Scientist: The target is pyridoxamine 5'-phosphate oxidase from Microlunatus endophyticus: MIRGYRPLSAVLSIVGVMPLSIHEREQFLAEPIWYDYEPGGVAWVLSRPESRKAKLISEAGRFTLLVRRATPTTRYVSIEGPVIDFGPSTEDEVRRMARRYLPRDAVEPYVDFARREHRIRMRPEHWLSSDLG

The starting design is a 69-residue minibinder: MHKVSRETLEALLEIVKEEVKEVAKAIPYMPPYGKKGLTKDDYEDVRENLIDVAQLLDFVIELLLQQER

This is the structural model for those sequences.
């Protein structure tokens, strides 16, 4: 197969604390996001630094990725942990992410297009998994 | 300038379709049906998702412009 299959996006979830007069309230964000995993168990994503998701991650210092694997069976893994690195991406980082999600011929054009993306790395501290069979 | 095949453009459009479907899955209780009002944060989440889809569309549009010379 030359192209056409890509991993499912993760669901980014961010839980924060909003000051209130009497109670703190969790601020929740859930949205699809491209992700990758590095050797050594570090998960990472790309985002424009001015995005709402990047601001929320920076304020919380932590985030969750809900990752779904469809083969051989449907399986979900939730990984959560602190941000360990947050800064401008390199071209190689953008290229690696693009290779996971885009057709081969679109990878280099995407690297040029997405020059303003920042890389956000997280070290998972908590895992939950389930097999939905 | 980056040249891409017709097949690549079709694959990119399919990816955009999948991204839209993922956004739709993240918006289970939107007005106007009046069941529950959405909070300001809920509307901001929807906007953020739509901005991300628009960015991917912008990428595809720029690729098309490069092909036209």
């Amino acid at each position: 197969m030359i192209r056409g299959y890509r991993p499912l996006s993760a669901v980014l979830s961010i839980v924060g604390v909003m000051p209130l007069s009497i109670h703190e309230r969790e601020q929740f964000l859930a949205e699809p996001i491209w992700y990758d995993y590095e050797p050594g168990g570090v998960a990472w994503v790309l985002s424009r630094p001015e995005s709402r998701k990047a601001k929320l991650i920076s304020e919380a210092g932590r985030f969750t990725l809900l990752v779904r694997r469809a083969t051989p069976t449907t399986r979900y893994v939730s990984i959560e942990g602190p941000v360990i690195d947050f800064g401008p991406s390199t071209e190689d980082e953008v290229r690696r992410m693009a290779r996971r999600y885009l057709p081969r011929d679109a990878v280099e054009p995407y690297v040029d297009f997405a020059r303003r993306e920042h890389r956000i790395r997280m070290r998972p501290e908590h895992w939950l998994s389930s097999d939905l069979g | 300038m980056h040249k891409v095949s017709r097949e690549t453009l079709e694959a990119l459009l399919e990816i955009v379709k999948e991204e839209v479907k993922e956004v739709a899955k993240a918006i289970p209780y939107m007005p106007p049906y009046g069941k529950k009002g959405l909070t300001k944060d809920d509307y901001e989440d929807v906007r953020e998702n739509l901005i991300d889809v628009a960015q991917l569309l912008d990428f595809v549009i720029e690729l098309l412009l490069q092909q036209e010379r």

Where do they meet?

Colleague: The binder's two helices cover a site with a charged side, including target Glu31, Arg48, Arg52 and Lys53, and a more hydrophobic side, including Leu102, Pro103, Pro109, Tyr110 and Phe113. Every structure and binding effect here is computed, not measured.

Scientist: What's the verdict on p.His2Glu, p.Glu19Gln and p.Asp41Asn together? Near the binder's N-terminus, His2 touches target Glu108 and Pro109 and hydrogen-bonds to Asp112. In helix 1, Glu19 hydrogen-bonds to target Trp34; in helix 2, Asp41 pairs with target Arg52.

Colleague: Neutral. Predicted binding is about the same, so the starting design remains the incumbent, our best so far. Glu2 has no stable contact, Gln19 grazes Trp34, and Asn41 lies against target Phe28. The lost bonds may be dispensable, though effects could cancel.

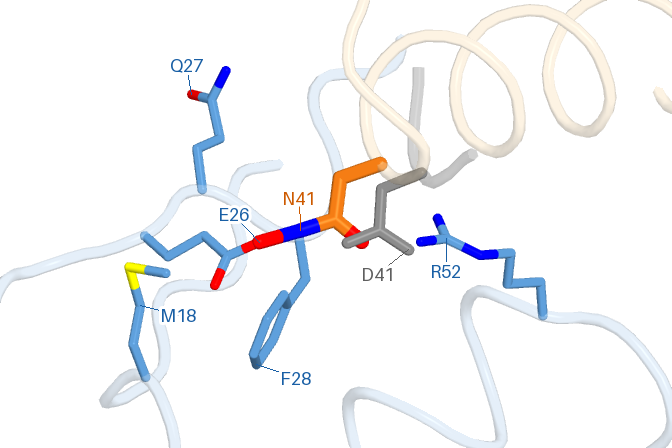
The p.Asp41Asn site near target Phe28 and Arg52, with the old side chain gray, the new one orange and target residues blue. Throughout, dashed lines are the polar contacts of just the one model drawn; some don't hold up in repeat predictions, and the text doesn't count them.

Scientist: Do p.Glu44Asp, p.Gln55Arg and p.Asp58Glu, all in helix 2, leave binding intact? Glu44 salt-bridges to target Arg52, Gln55 hydrogen-bonds to target Arg48 and Glu117, and both Gln55 and Asp58 touch target Phe113.

Colleague: Yes, essentially untouched in the prediction, and the incumbent stays. The salt bridge and hydrogen bonds go, and Arg55 brings like charge near Arg48. All three positions still pack against the target, which may be enough.

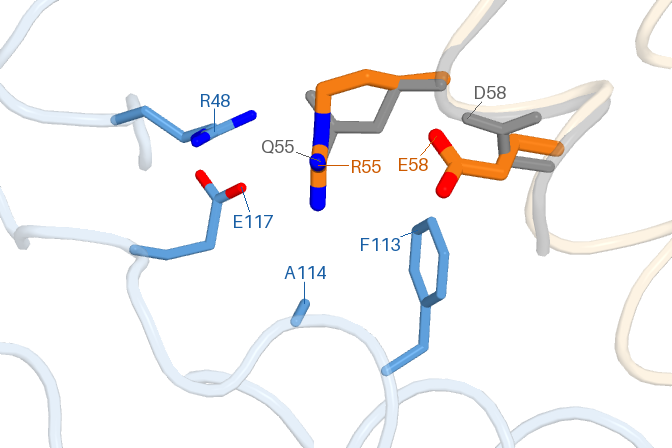
The p.Gln55Arg and p.Asp58Glu sites with target Arg48, Phe113 and Glu117.

Scientist: With p.Glu19Thr, p.Asp45Asn and p.Phe59Leu, would the binder hold more firmly? Glu19 bonds to target Trp34. In helix 2, Asp45 touches target Leu29, and Phe59 meets target Ala106, Pro109, Tyr110 and Phe113.

Colleague: No, far less firmly, by prediction, with no reliable placement on the target. Losing the well-packed ring is a plausible cause, but the substitutions aren't separated.

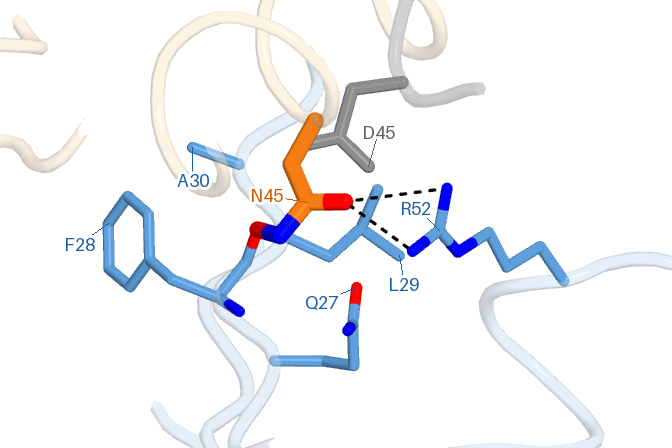
The p.Asp45Asn site with target Leu29, Ala30 and Arg52.

Scientist: And the verdict on p.Glu19Ile alone, replacing that hydrogen-bond partner of target Trp34?

Colleague: Neutral in the model, so it isn't kept. Ile19 makes no lasting contact, suggesting that the bond contributes little.

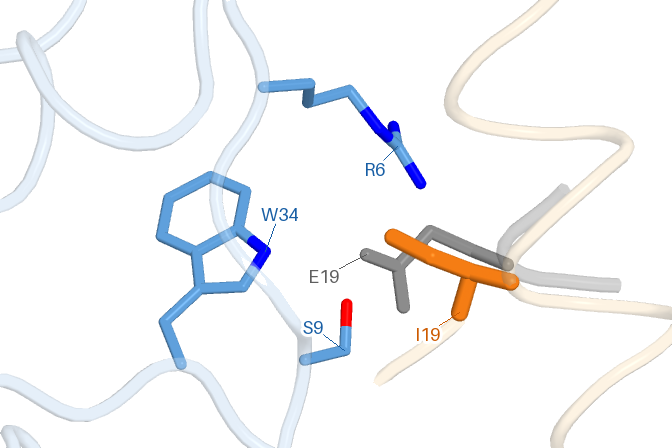
The p.Glu19Ile site with target Arg6 and Trp34.

Scientist: Does binding survive p.His2Trp, p.Ile15Glu and p.Asn49Thr? His2 bonds to target Asp112, Ile15 in helix 1 rests on target Arg6 and Leu102, and Asn49 in helix 2 skims target Ala30, Glu31 and Pro32.

Colleague: No, predicted binding is severely impaired, and the binder's position becomes uncertain. Charge beside Leu102 could be costly, but any of the three might contribute.

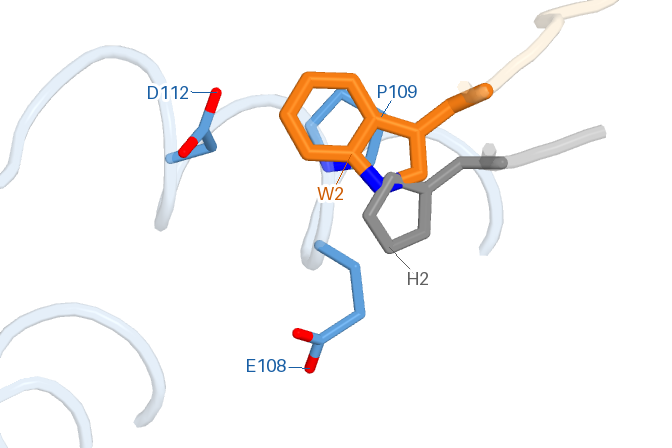
The p.His2Trp site with target Glu108, Pro109 and Asp112.

Scientist: Would p.Ser5Tyr give a firmer hold? Ser5, in the binder's opening loop, just brushes target Asp105.

Colleague: No, a weaker one is predicted. Tyr5 also only brushes Asp105. Binder Ala11 leaves target Pro103 while contacts appear around target Ala30 and Pro32, which doesn't clearly explain the loss.

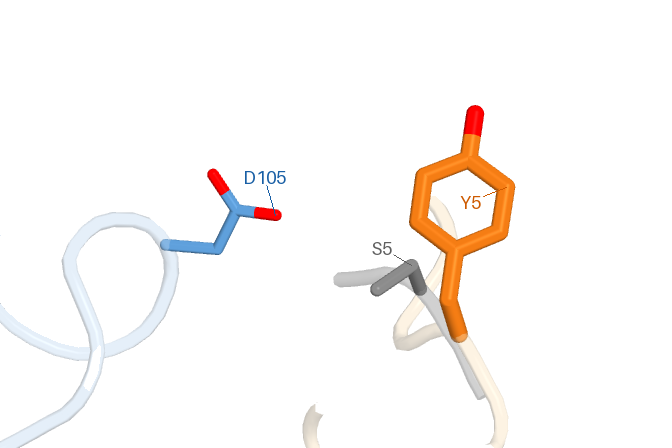
The p.Ser5Tyr site with target Asp105.

Scientist: What's the verdict on p.Glu48Asp in helix 2? Glu48 salt-bridges to target Lys53, hydrogen-bonds to the backbone of target Arg52 and Lys53, and sits near the like-charged target Glu31.

Colleague: Favourable: predicted binding improves, and this becomes the incumbent. Asp48 keeps those interactions and adds a salt bridge to target Arg48. Binder residues 45, 48 and 49 now pack against Glu31, and binder Leu56 reaches target Trp34. The shorter acid probably lets the helix sit closer.

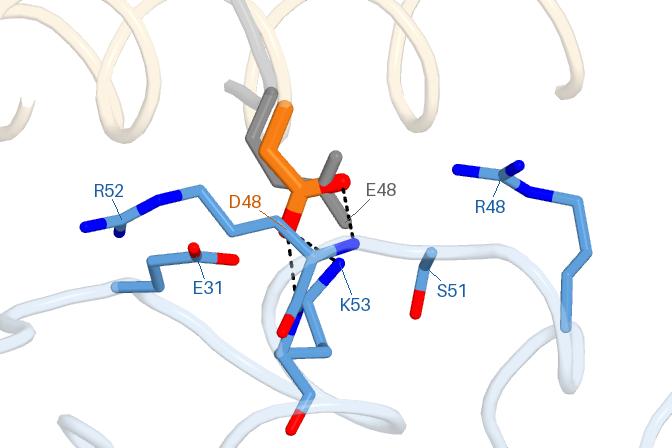
The p.Glu48Asp site with target Glu31, Arg48, Arg52 and Lys53.

Scientist: Does p.Glu44Trp leave binding intact? In this incumbent, Glu44 lies against target Arg52.

Colleague: No, it impairs computed binding. Trp44 still touches Arg52, but binder Asp45 loses target Glu31. The bulky ring may disturb how the helix sits.

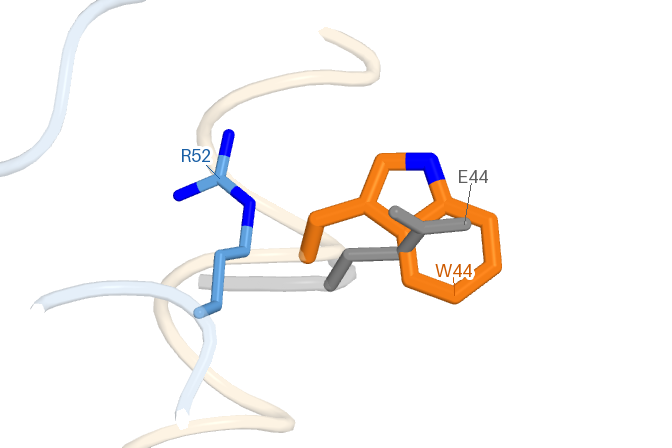
The p.Glu44Trp site with target Arg52.

Scientist: Would the binder hold more firmly with p.Ile51Asp? Ile51, in helix 2, hardly reaches target Arg48.

Colleague: Yes, more firmly in the prediction, making a new incumbent. Asp51 hardly reaches Arg48 either, while binder Glu19 gains a salt bridge to target Arg6. An acid may suit the positive neighbourhood, but no direct contact accounts for the gain.

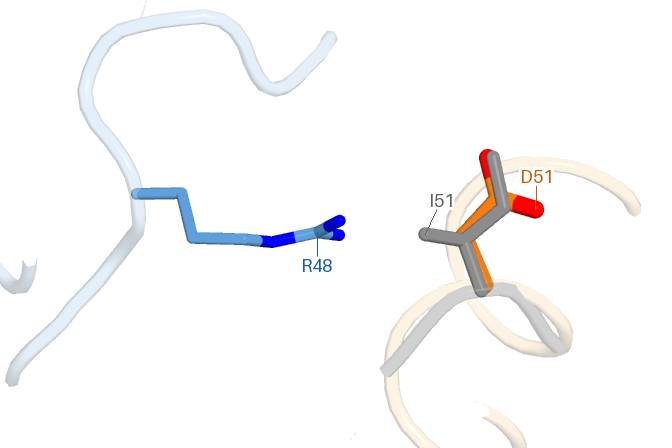
The p.Ile51Asp site with target Arg48.

Scientist: What about p.Leu12Glu? Leu12, in helix 1, nestles against target Pro103 and Ala106.

Colleague: Very unfavourable: predicted binding is much weaker, and no dependable complex emerges. That nonpolar patch probably cannot compensate a charge for the water it loses.

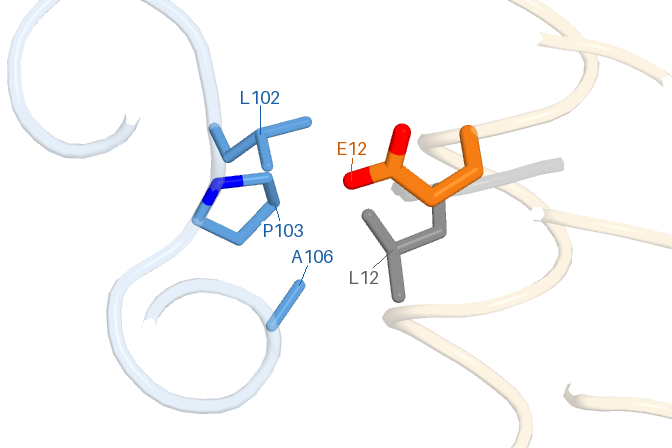
The p.Leu12Glu site with target Leu102, Pro103 and Ala106.

Scientist: Does p.Phe59Tyr preserve binding? Phe59 currently packs against target Pro109, Tyr110 and Phe113.

Colleague: No, the model has it greatly impaired. Yet Tyr59 keeps all three contacts and hydrogen-bonds to the backbone of target Ala106, while binder Asp48 loses target Glu31. The hydroxyl may crowd a snug pocket, though the contacts hardly explain so large a drop.

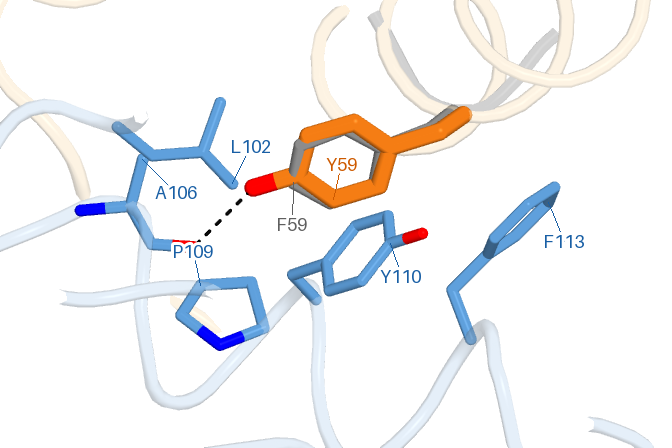
The p.Phe59Tyr site with target Ala106, Pro109, Tyr110 and Phe113.

Scientist: Would p.Thr39Ser tighten the hold? Thr39, in the loop between the binder's helices, has no persistent target contact.

Colleague: No, it's predicted to loosen it. Ser39 has none either, and binder Glu19 loses its bridge to target Arg6. The effect seems indirect, perhaps through the loop's shape.

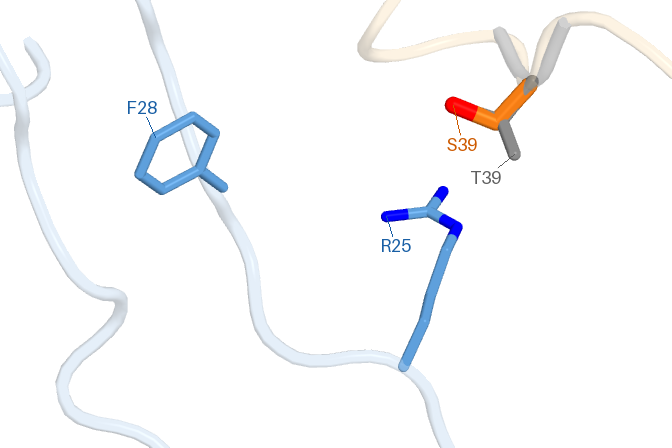
The p.Thr39Ser site with target Arg25 and Phe28.

Scientist: What's the verdict on p.Asn49Gln, p.Gln55Tyr and p.Leu56Phe, all in helix 2? Asn49 touches target Glu31, Gln55 bonds to target Arg48 and touches Phe113, and Leu56 meets target Trp34.

Colleague: Favourable: computed binding improves, and all three join the incumbent. Gln49 adds a hydrogen bond to the backbone of target Ala30. Tyr55 lies against target Arg48 and Phe113 and bonds to Glu117, while Phe56 spans target Trp34, Leu102 and Tyr110. Binder Glu19 loses both its partners. The larger rings plausibly fill the interface better, but no single substitution can take the credit.

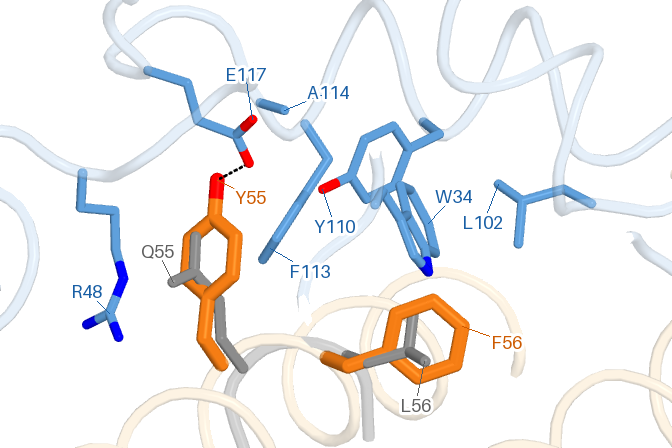
The p.Gln55Tyr and p.Leu56Phe sites with target Trp34, Arg48, Leu102, Tyr110, Phe113 and Glu117.

Scientist: Do p.Thr8Ser, p.Asp41Asn and p.Gln49Arg leave binding intact? Thr8, in helix 1, touches target Pro103 and bonds to Asp105. Asp41 pairs with target Arg52 near the like-charged Glu26, and Gln49 contacts target Ala30 and Glu31.

Colleague: Yes, predicted binding is essentially unchanged, so the incumbent stands. Ser8 and Arg49 keep the hydrogen bonds, and Arg49 also reaches target Pro32. Asn41 hydrogen-bonds to Arg52, perhaps offsetting the lost salt bridge by removing repulsion from Glu26.

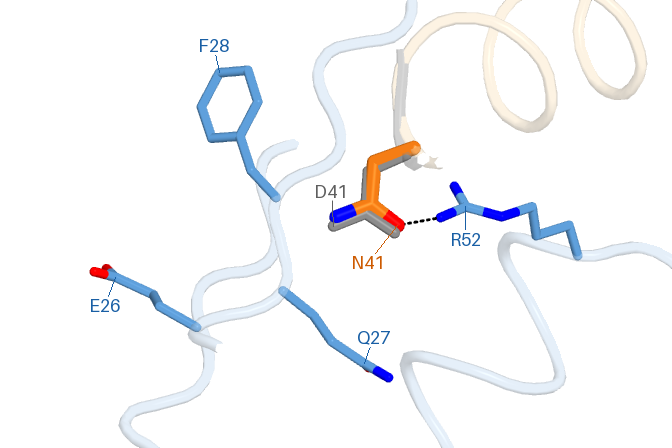
The p.Asp41Asn site with target Glu26 and Arg52.

Scientist: Would the binder hold more firmly with p.Gln66Arg? Gln66, near the end of helix 2, makes no regular contact with the target.

Colleague: No, less firmly, as modelled. Arg66 makes none either, but binder His2 loses target Glu108, Pro109 and Asp112. The arginine may unsettle the N-terminus, though His2's contacts were lost earlier without evident cost, so the cause is unclear.

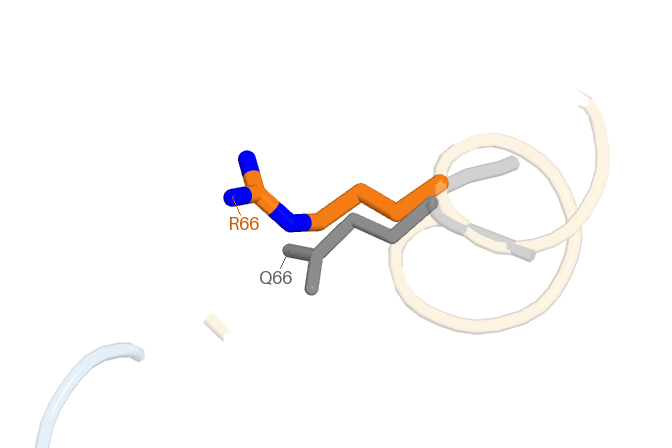
The p.Gln66Arg site, with no target residue close enough to be drawn.

Scientist: And the verdict on p.Glu44Leu? Glu44 now both packs against target Arg52 and salt-bridges to it.

Colleague: Neutral. Predicted binding is about the same, and Glu44 stays. Leu44 keeps the packing without the bridge. Taken with aspartate and tryptophan here, that suggests bulk matters more than charge.

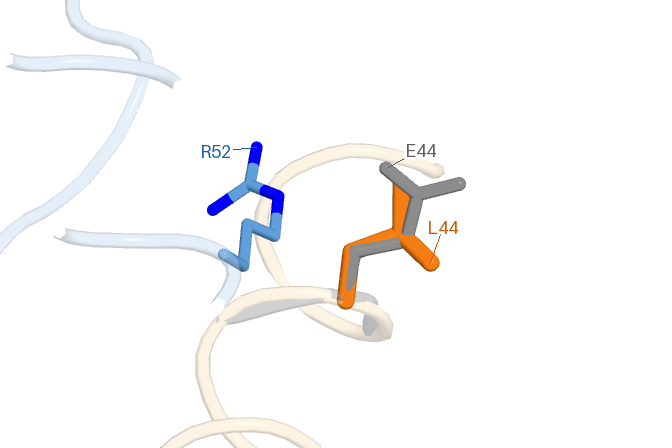
The p.Glu44Leu site with target Arg52.

Scientist: Does p.Leu12Lys leave binding intact? Leu12 rests on target Ala106 in this incumbent.

Colleague: No, predicted binding falls sharply, with no trustworthy docked arrangement. Both charges fare badly here, which points to a need for a hydrophobic side chain.

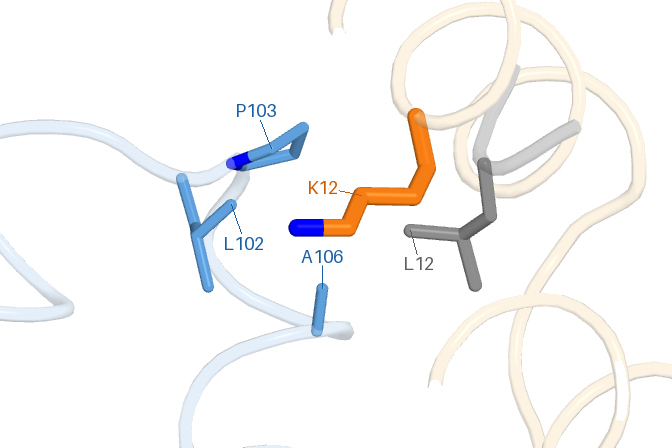
The p.Leu12Lys site with target Leu102, Pro103 and Ala106.

Scientist: Which design is best overall?

Colleague: The one carrying p.Glu48Asp, p.Asn49Gln, p.Ile51Asp, p.Gln55Tyr and p.Leu56Phe. It is predicted to bind far better than the start, with a confidently modelled interface.

Its sequence is: MHKVSRETLEALLEIVKEEVKEVAKAIPYMPPYGKKGLTKDDYEDVRDQLDDVAYFLDFVIELLLQQER

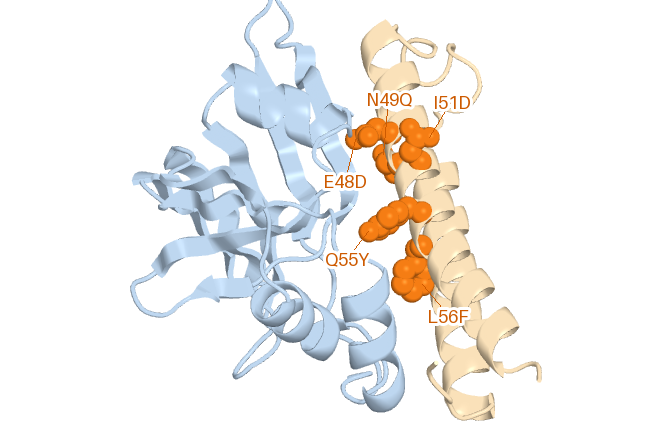
The whole final complex, with the target pale blue, the binder pale orange and side chains that differ from the start as orange spheres.

Scientist: So what does this target want from a binder?

Colleague: The predictions favour hydrophobic anchors beside an acidic cluster. Binder Leu12 belongs against target Ala106, and binder Phe59 against target Pro109, Tyr110 and Phe113. On the charged side, they favour a short acid at binder position 48, which joins binder Asp52 facing target Arg48 and Lys53, and another at 51. Binder Gln49, Tyr55 and Phe56 are favoured as a set, providing a backbone hydrogen bond and broad aromatic packing.

Binder positions 19, 41 and 44 look more tolerant. The predictions argue against charge at 12, tyrosine at 59 and tryptophan at 44. They also disfavour tyrosine at 5, serine at 39 and arginine at 66, even though those positions make little or no contact with the target.